Designing a minibinder against a predicted Clostridium acetyltransferase

The surface covered by the binder included a loop bearing an exposed tryptophan, a hydrophobic patch, a second loop and an acidic stretch of helix. It belonged to a predicted acetyltransferase from Clostridium, possibly one domain of the protein.

Target sequence: MEEALKLVKPSINLKDKFQSMAIQYKTYGEREYFEMYKKSLEDFEGYLIEIENQDKGINLKEGFVPCATYWMVNSDENILGVIRIRKKLSTEILKKVLGNIGYDIAPLERNKGYGKHILKLGLKKAKELNVNPVLVTCDFKNIPSKKIIEYNGGVFDNEVFDEWKNSMVRRYWFYNE

Starting binder, 78 residues: DDDEESSDDEIERFVDFLQRFFKDELGYELTDDEVSKLRSKFRKKSALKAFRDKGRILNEGNNFDPEVHVSYLKSFLA

Predicted structure:
């Protein structure tokens, strides 16, 4: 039976579900992702306001780009992953290595095929947001991500060195038409 | 305290990159004192990795907010 997955906007109604997902990063030793969600455990309402402001482009500092955040949920509203869609590529690091779409799957929900679903749903959202073309990247060693991107129809561009990852990053474009 | 040491080449390349990144992307010029401290701290591979890892997440989650990057830099060097 196929699982019904959808992207929802962050909301107060999902506080407990999101915090349960966020704690997984700490439990599984993924400190960098835990730091990204740490505010949600300390001040959930402030975290939601921050995300809403980023989405609407409100009070952005110079150089910031509007960024829409969605949570992928199943039919029980458990949060399986988070996706971020950056509406512009205004900086060098965005243009070269980060791209328009970043996502992560909750540690307990990995290796279940959810990566291809969140990217597919995210590309649909990017089209609705008039983001075209869409840049998506993956580490050159990350064969599962490479397969997910190519499965969704990504067109390979090139590889670039990412100083933050200390590795090569593969760059792919999606064109809406 | 048996942490592996980073190579001089790796330290030099990453510090050079950080000077450009902070200046060009964030509008913050690293001081000579900060550069010296970064080189010293990056002698330990674990410290270099921690700085890289934090920077990756800050880049993704904060849309290159200079205040968060600079705050982490100062905390890292404290």
């Amino acid at each position: 039976m196929e699982e019904a997955l959808k992207l929802v906007k962050p909301s107060i109604n999902l506080k407990d579900k999101f915090q349960s997902m966020a704690i997984q990063y700490k439990t599984y030793g993924e400190r960098e992702y835990f730091e990204m969600y740490k505010k949600s455990l300390e001040d959930f309402e402030g975290y939601l306001i921050e995300i809403e402001n980023q989405d609407k482009g409100i009070n952005l500092k110079e150089g910031f780009v509007p960024c829409a955040t969605y949570w992928m949920v199943n039919s029980d509203e458990n949060i399986l992953g988070v996706i971020r869609i950056r509406k512009k590529l205004s900086t060098e690091i965005l243009k070269k290595v980060l791209g328009n779409i970043g996502y992560d799957i909750a540690p307990l929900e990995r290796n279940k095929g959810y990566g291809k679903h969140i990217l597919k749903l995210g590309l649909k959202k990017a089209k609705e947001l008039n983001v075209n073309p869409v840049l998506v990247t993956c580490d050159f060693k990350n064969i599962p991500s490479k397969k997910i991107i190519e499965y969704n129809g990504g067109v390979f561009d090139n590889e670039v060195f990412d100083e933050w990852k200390n590795s090569m990053v593969r760059r792919y474009w999606f064109y809406n038409e | 305290d048996d942490d592996e040491e980073s190579s001089d080449d790796e330290i030099e390349r990453f510090v050079d990159f950080l000077q450009r990144f902070f200046k060009d992307e964030l509008g913050y010029e690293l001081t000579d004192d900060e550069v010296s401290k970064l080189r010293s701290k990056f002698r330990k591979k674990s410290a270099l990795k921690a700085f890289r890892d934090k920077g990756r997440i800050l880049n993704e989650g904060n849309n290159f907010d200079p205040e968060v990057h600079v705050s982490y830099l100062k905390s890292f060097l404290a």

The binder met this surface with its first and third helices and the loop after the third. All structures and outcomes here were computed from models of the interface, and none was measured. Each design was made from the baseline, the best design so far, and its mutations were carried forward only if it did better. Mutated residues are always the binder's.

Design 1 had glutamine in place of Asp53 and tyrosine in place of Lys54, both in the third helix. Asp53 had made no steady contact, and Lys54 had grazed target Glu35. The predicted outcome for engagement of the target was an improvement, and this became the baseline. Gln53 hydrogen-bonded to target Arg31 and lay against Glu32, while Tyr54 found no partner. A neutral amide plausibly suited Glu32 better than another acid.

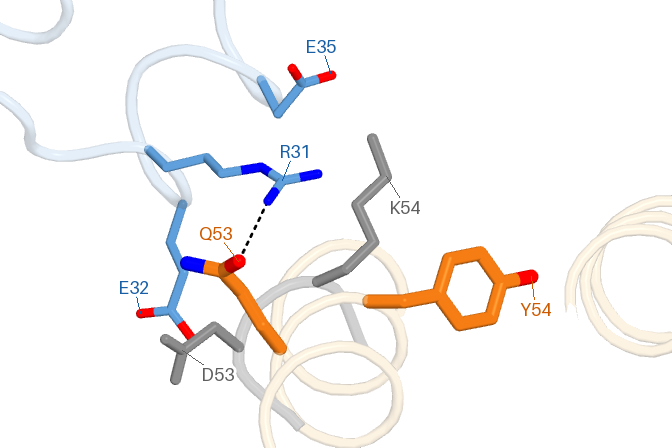
Gln53 and Tyr54 near target Arg31, Glu32 and Glu35, with old side chains gray, new ones orange and target residues blue. These views use one predicted model apiece and draw its polar contacts as dashes; the description keeps to bonds found in a majority of the models.

Design 2 had methionine in place of Phe64, in the loop, and arginine in place of Glu67, in the fourth helix. The phenylalanine had rested on target Thr91, Ile93 and Leu94; Glu67 had no steady partner. In a word, the prediction was worse. Met64 kept a backbone hydrogen bond to target Gly63 but left that hydrophobic patch, and Arg67 sat near the like charge of target Lys61. Either could have contributed.

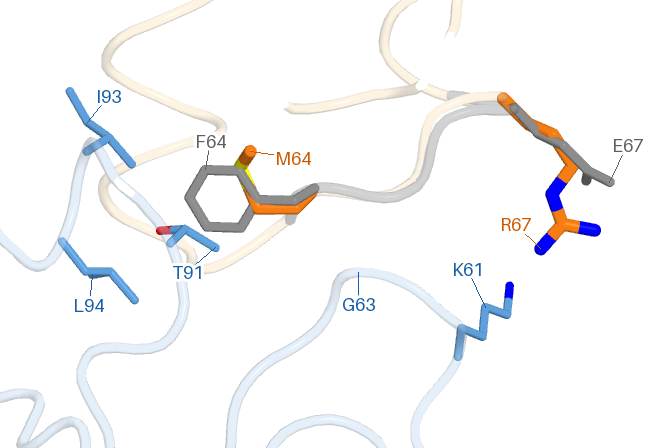
Met64 and Arg67 with target Lys61, Gly63, Thr91, Ile93 and Leu94.

Design 3 had serine in place of Asp1, leucine in place of Asp2 and Asn59, and serine in place of Asp65. The first two had been free of the target, Asn59 had touched target Ile93, and Asp65 had formed a salt bridge with target Lys61. Relative to the baseline, this was expected to bind better, and all four were kept. Leu59 settled against target Trp164, Ser65 made a backbone hydrogen bond with target Gly63, and the N-terminus stayed free. Hydrocarbon against the indole ring was a plausible gain, though it was not tested alone.

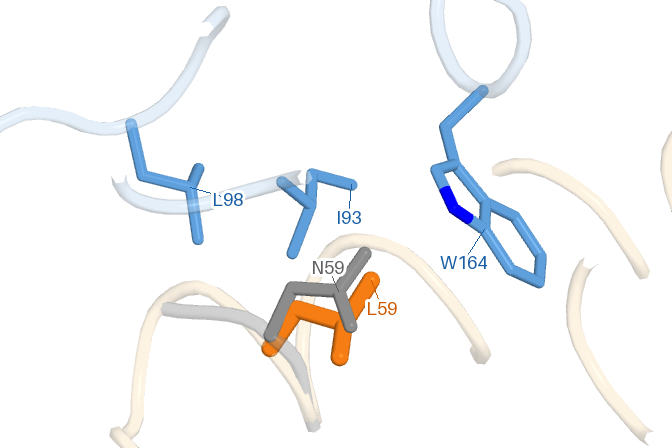
Leu59 with target Ile93, Leu98 and Trp164.

Design 4 had glutamine in place of Arg13, glutamate in place of Arg56, asparagine in place of Glu60 and glutamate in place of Asn63. The first three had formed salt bridges with target Glu163, Asp162 and Arg84, respectively. Arg56 had also covered target Trp164, and Asn63 had touched target Phe64. The modelled outcome was a large loss. All three bridges went, and Glu63 only brushed its partner. Glu56 paired with target Lys165 but left the tryptophan, suggesting that one new charge pair was poor compensation.

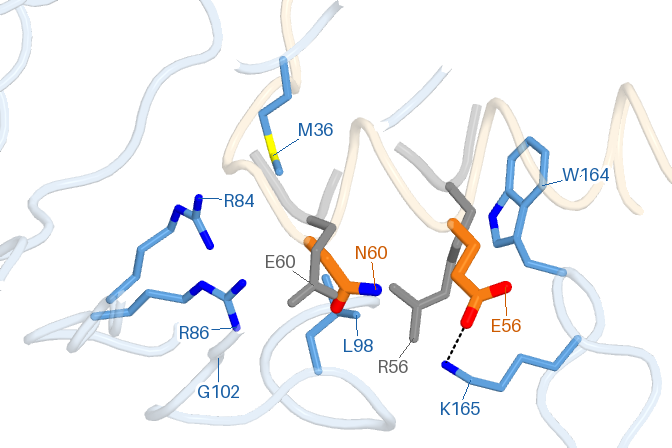
Asn60 and Glu56 with target Met36, Arg84, Arg86, Trp164 and Lys165.

Design 5 had asparagine in place of Phe14, serine in place of Arg52, asparagine in place of Ser65 and tyrosine in place of Pro66. Phe14 and Arg52 had flanked target Trp164, with Arg52 also bonding to the Glu163 backbone. Ser65 and Pro66 had met target Gly63 and Glu62. Summed up briefly, the prediction was much worse. Asn14 hydrogen-bonded to target Asn166 but left the tryptophan, Ser52 lacked the arginine's bond, and the other two made little or no contact. Small polar groups probably enclosed the indole poorly.

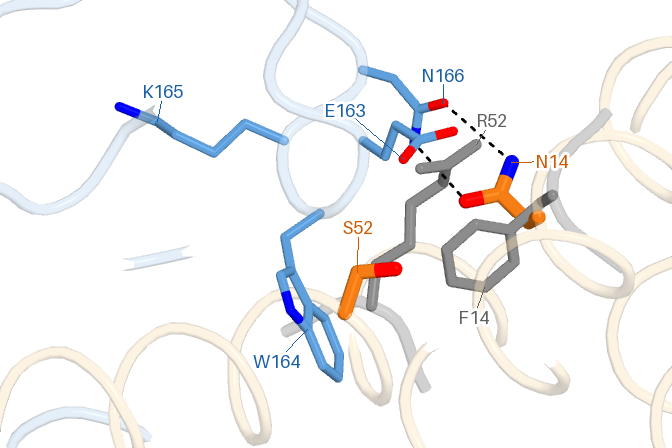
Ser52 and Asn14 with target Glu163, Trp164, Lys165 and Asn166.

Design 6 had serine in place of Glu60 and glutamine in place of Gly61, at the end of the third helix. Glu60 had engaged target Met36, Arg84 and Arg86, while Gly61 had skimmed Met36. Against the baseline, it was predicted to bind better, and both mutations stayed. Ser60 gave up the Arg84 salt bridge, but Gln61 made hydrogen bonds with the target's Glu35 backbone and Gln54. The binder's Phe17 and Phe21 also reached target Ile93. These gains apparently outweighed the lost bridge.

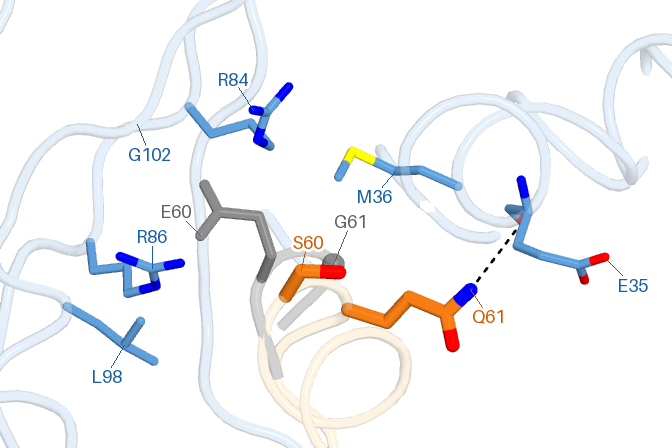
Ser60 and Gln61 with target Glu35, Met36, Arg84 and Arg86.

Design 7 had leucine in place of Phe51, methionine in place of Arg52, aspartate in place of Gln61 and asparagine in place of Phe64. The first two had lain against target Trp164, Gln61 had bonded to target Glu35, and Phe64 had covered the hydrophobic patch. The computed effect on engagement was a heavy loss. No reliable binding arrangement emerged, perhaps because both hydrophobic contact areas were disturbed together.

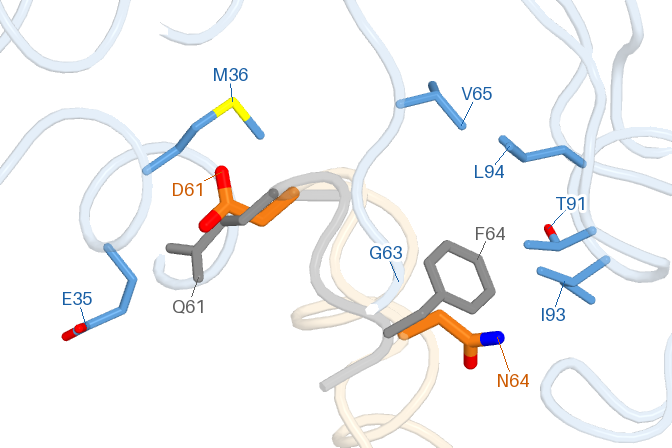
Asn64 and Asp61 with target Glu35, Met36, Val65, Ile93 and Leu94.

Design 8 had alanine in place of Glu10, phenylalanine in place of Leu18 and Glu25, and isoleucine in place of Ser65. On the target, Glu10 had bonded to Asn166, Leu18 had touched Trp164, Glu25 had bonded to the backbone of Glu92 and Ile93, and Ser65 had grazed the Gly63 loop. The short verdict from the prediction was far worse. The binder could not be placed with confidence. Phenylalanine cannot supply the glutamate's hydrogen bonds, one possible cause among several.

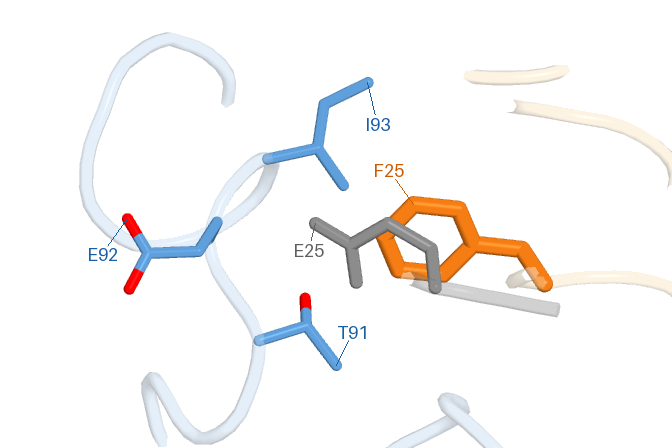
Phe25 with target Thr91, Glu92 and Ile93.

Design 9 had leucine in place of Phe17 and aspartate in place of the binder's Phe64. Both rings had touched target Ile93, and Phe17 had also met target Glu163 and Trp164. Compared with the baseline, binding was expected to be much weaker. The binder shifted, Leu17 lost Ile93, and Asp64 touched only the target's own Phe64. A carboxylate was probably ill suited to the hydrophobic patch.

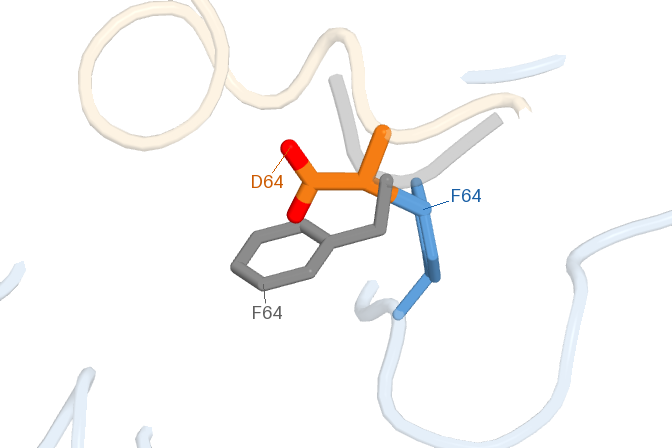
Asp64 beside target Phe64, with the old binder laid onto the new pose.

Design 10 had valine in place of Arg52, methionine in place of Gly55, aspartate in place of Arg56 and threonine in place of Ser65. Both arginines had lain on target Trp164 and bonded to its loop's backbone, and Arg56 had paired with target Glu32. Gly55 had skimmed the tryptophan, and Ser65 the Gly63 loop. The predicted outcome was a severe loss, with no trustworthy model of the complex. Neither valine nor aspartate offered arginine's reach or hydrogen-bond donors, a likely part of the explanation.

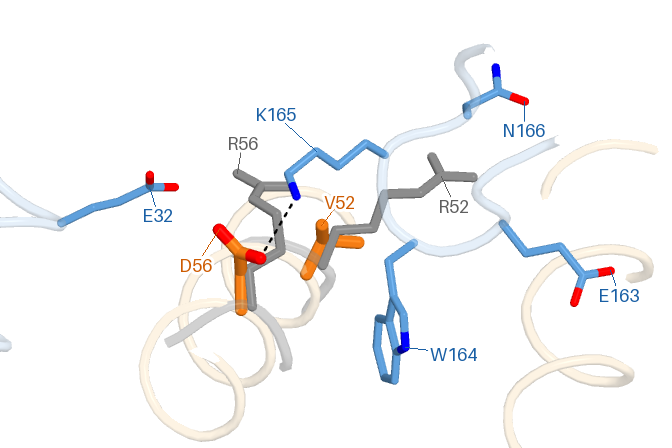
Asp56 and Val52 with target Glu32, Glu163, Trp164, Lys165 and Asn166.

Design 11 had glycine in place of Asn62 and aspartate in place of Ser65, both in the loop. Asn62 had nestled against target Gln54, Val65 and Cys67, hydrogen-bonding to Val65 and Arg86; Ser65 had made only glancing contacts. One word for the computed result was worse. The binder moved, and Gly62 kept only a backbone bond to target Arg86. Asp65 restored the salt bridge to target Lys61, which seemingly could not offset the lost packing.

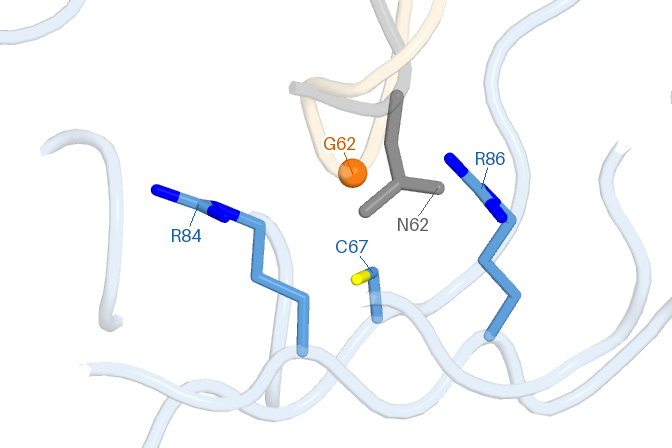
Gly62 with target Cys67, Arg84 and Arg86, the old binder laid onto the new pose.

Design 12 had lysine in place of Glu25, asparagine in place of Arg56, isoleucine in place of Ser60 and leucine in place of Phe64. On the target, these had respectively held the Glu92 and Ile93 backbone, spanned Glu32 and Trp164, brushed Met36 and Arg86, and covered the hydrophobic patch. Next to the baseline, predicted binding was far poorer. The model gave no dependable placement, and with three well-connected residues replaced, none could be singled out.

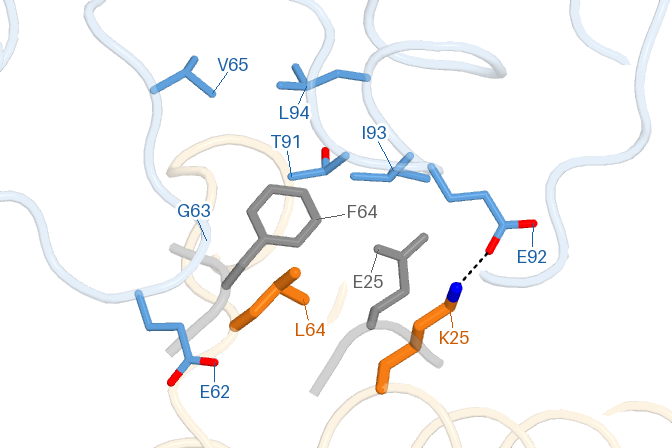
Leu64 and Lys25 with target Val65, Thr91, Glu92, Ile93 and Leu94.

Design 13 had methionine in place of Phe21 and valine in place of Asn62. Phe21 had bridged target Ile93 and Trp164, and Asn62 had sat between target Val65 and Arg86. The modelled outcome for engagement was a large loss. The binder's position was left uncertain. Methionine lacks the broad ring and valine the polar amide, and either absence may have mattered.

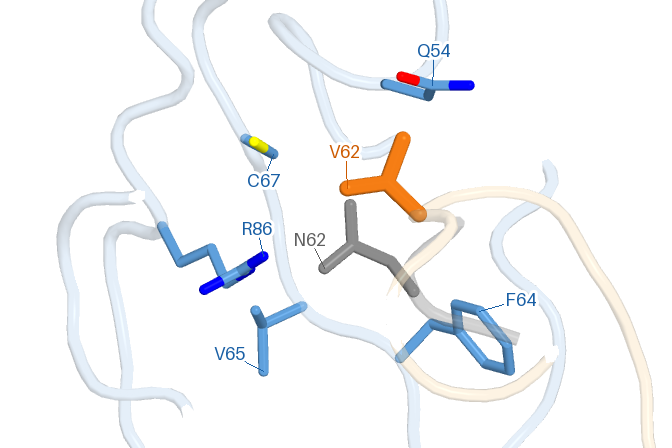
Val62 with target Gln54, Val65, Cys67 and Arg86.

Design 14 had glycine in place of Leu18 and serine in place of Glu25, both in the first helix. Leu18 had leaned on target Trp164, and Glu25 had bonded to the target's Glu92 and Ile93 backbone. Put briefly, the prediction was much worse. No convincing complex resulted. Glycine removes packing and tends to loosen helices, while serine was probably too short to reach that backbone.

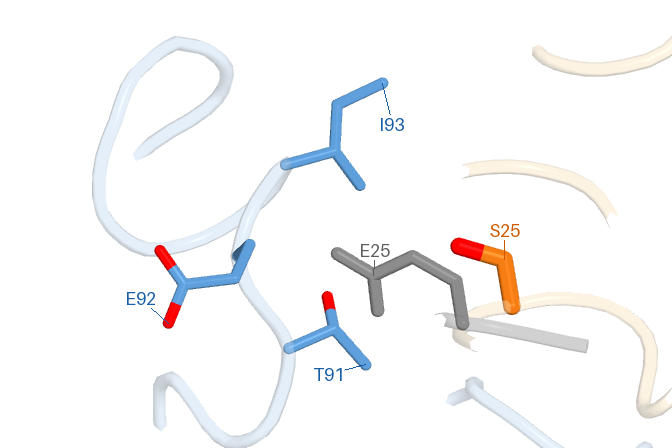
Ser25 with target Thr91, Glu92 and Ile93.

Design 15 had alanine in place of both Gly55 and Arg56. The glycine had grazed target Trp164, while the arginine had engaged target Glu32, Trp164 and Lys165. Relative to the baseline, it was expected to bind far worse. Ala55 did rest on the tryptophan, but Ala56 lost the salt bridge, backbone bond and most packing. The missing arginine was the likelier cause, although crowding by Ala55 could not be excluded.

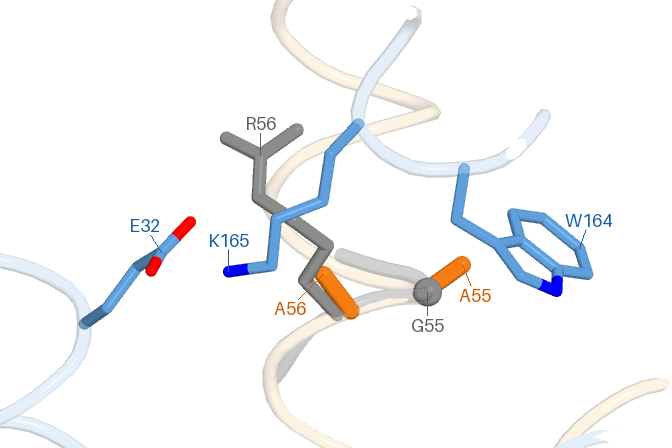
Ala56 and Ala55 with target Glu32, Trp164 and Lys165.

Design 16 had methionine in place of Leu48, in the third helix, and lysine in place of Glu67, in the fourth. Neither old residue had steadily touched the target. The predicted outcome was an improvement, and both were kept. The new residues made no steady contact either, and two hydrogen bonds to target Asn166 disappeared, so the contacts did not explain the gain.

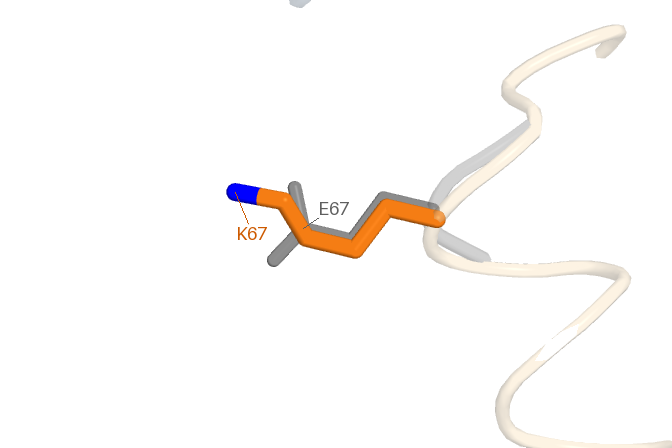
Lys67, with no target residue close enough to draw.

Design 16, carrying the mutations of designs 1, 3 and 6, was the best overall. Its modelled interface was confident and was predicted to be far better than that of the starting binder.

Final binder: SLDEESSDDEIERFVDFLQRFFKDELGYELTDDEVSKLRSKFRKKSAMKAFRQYGRILLSQNNFSPKVHVSYLKSFLA

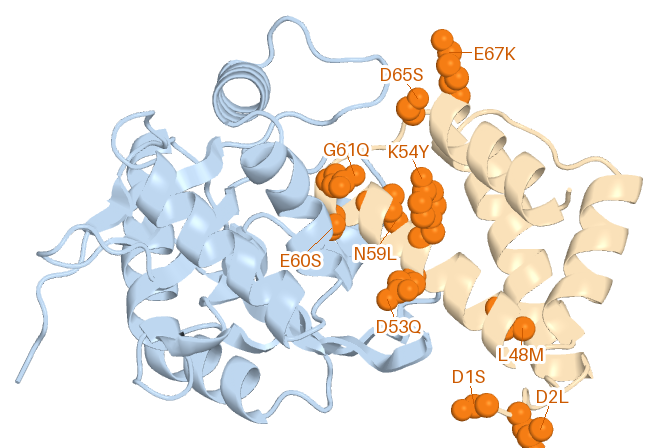
The final complex, target pale blue and binder pale orange, with side chains that differ from the start as orange spheres.

Mutations always came in groups, so individual roles remained inferences. The predictions favored enclosing target Trp164 with large hydrophobic side chains: the binder's Phe14, Phe17, Leu18, Phe21, Phe51 and Leu59. Beside these, they favored arginines at 52 and 56, long enough to lie on the indole, bond to nearby backbone and, from 56, pair with target Glu32. They also favored an aromatic ring at 64 over target Ile93 and Leu94, glutamate at 25 against the target's Glu92 and Ile93 backbone, asparagine at 62 by target Val65 and Arg86, and glutamines at 53 and 61 along the acidic helix. Salt bridges to target Lys61 and Arg84 appeared dispensable. The predictions went against designs that shrank the hydrophobic residues or made them polar, replaced Arg52 or Arg56, or gave up the hydrogen-bonding side chains at 25 and 62.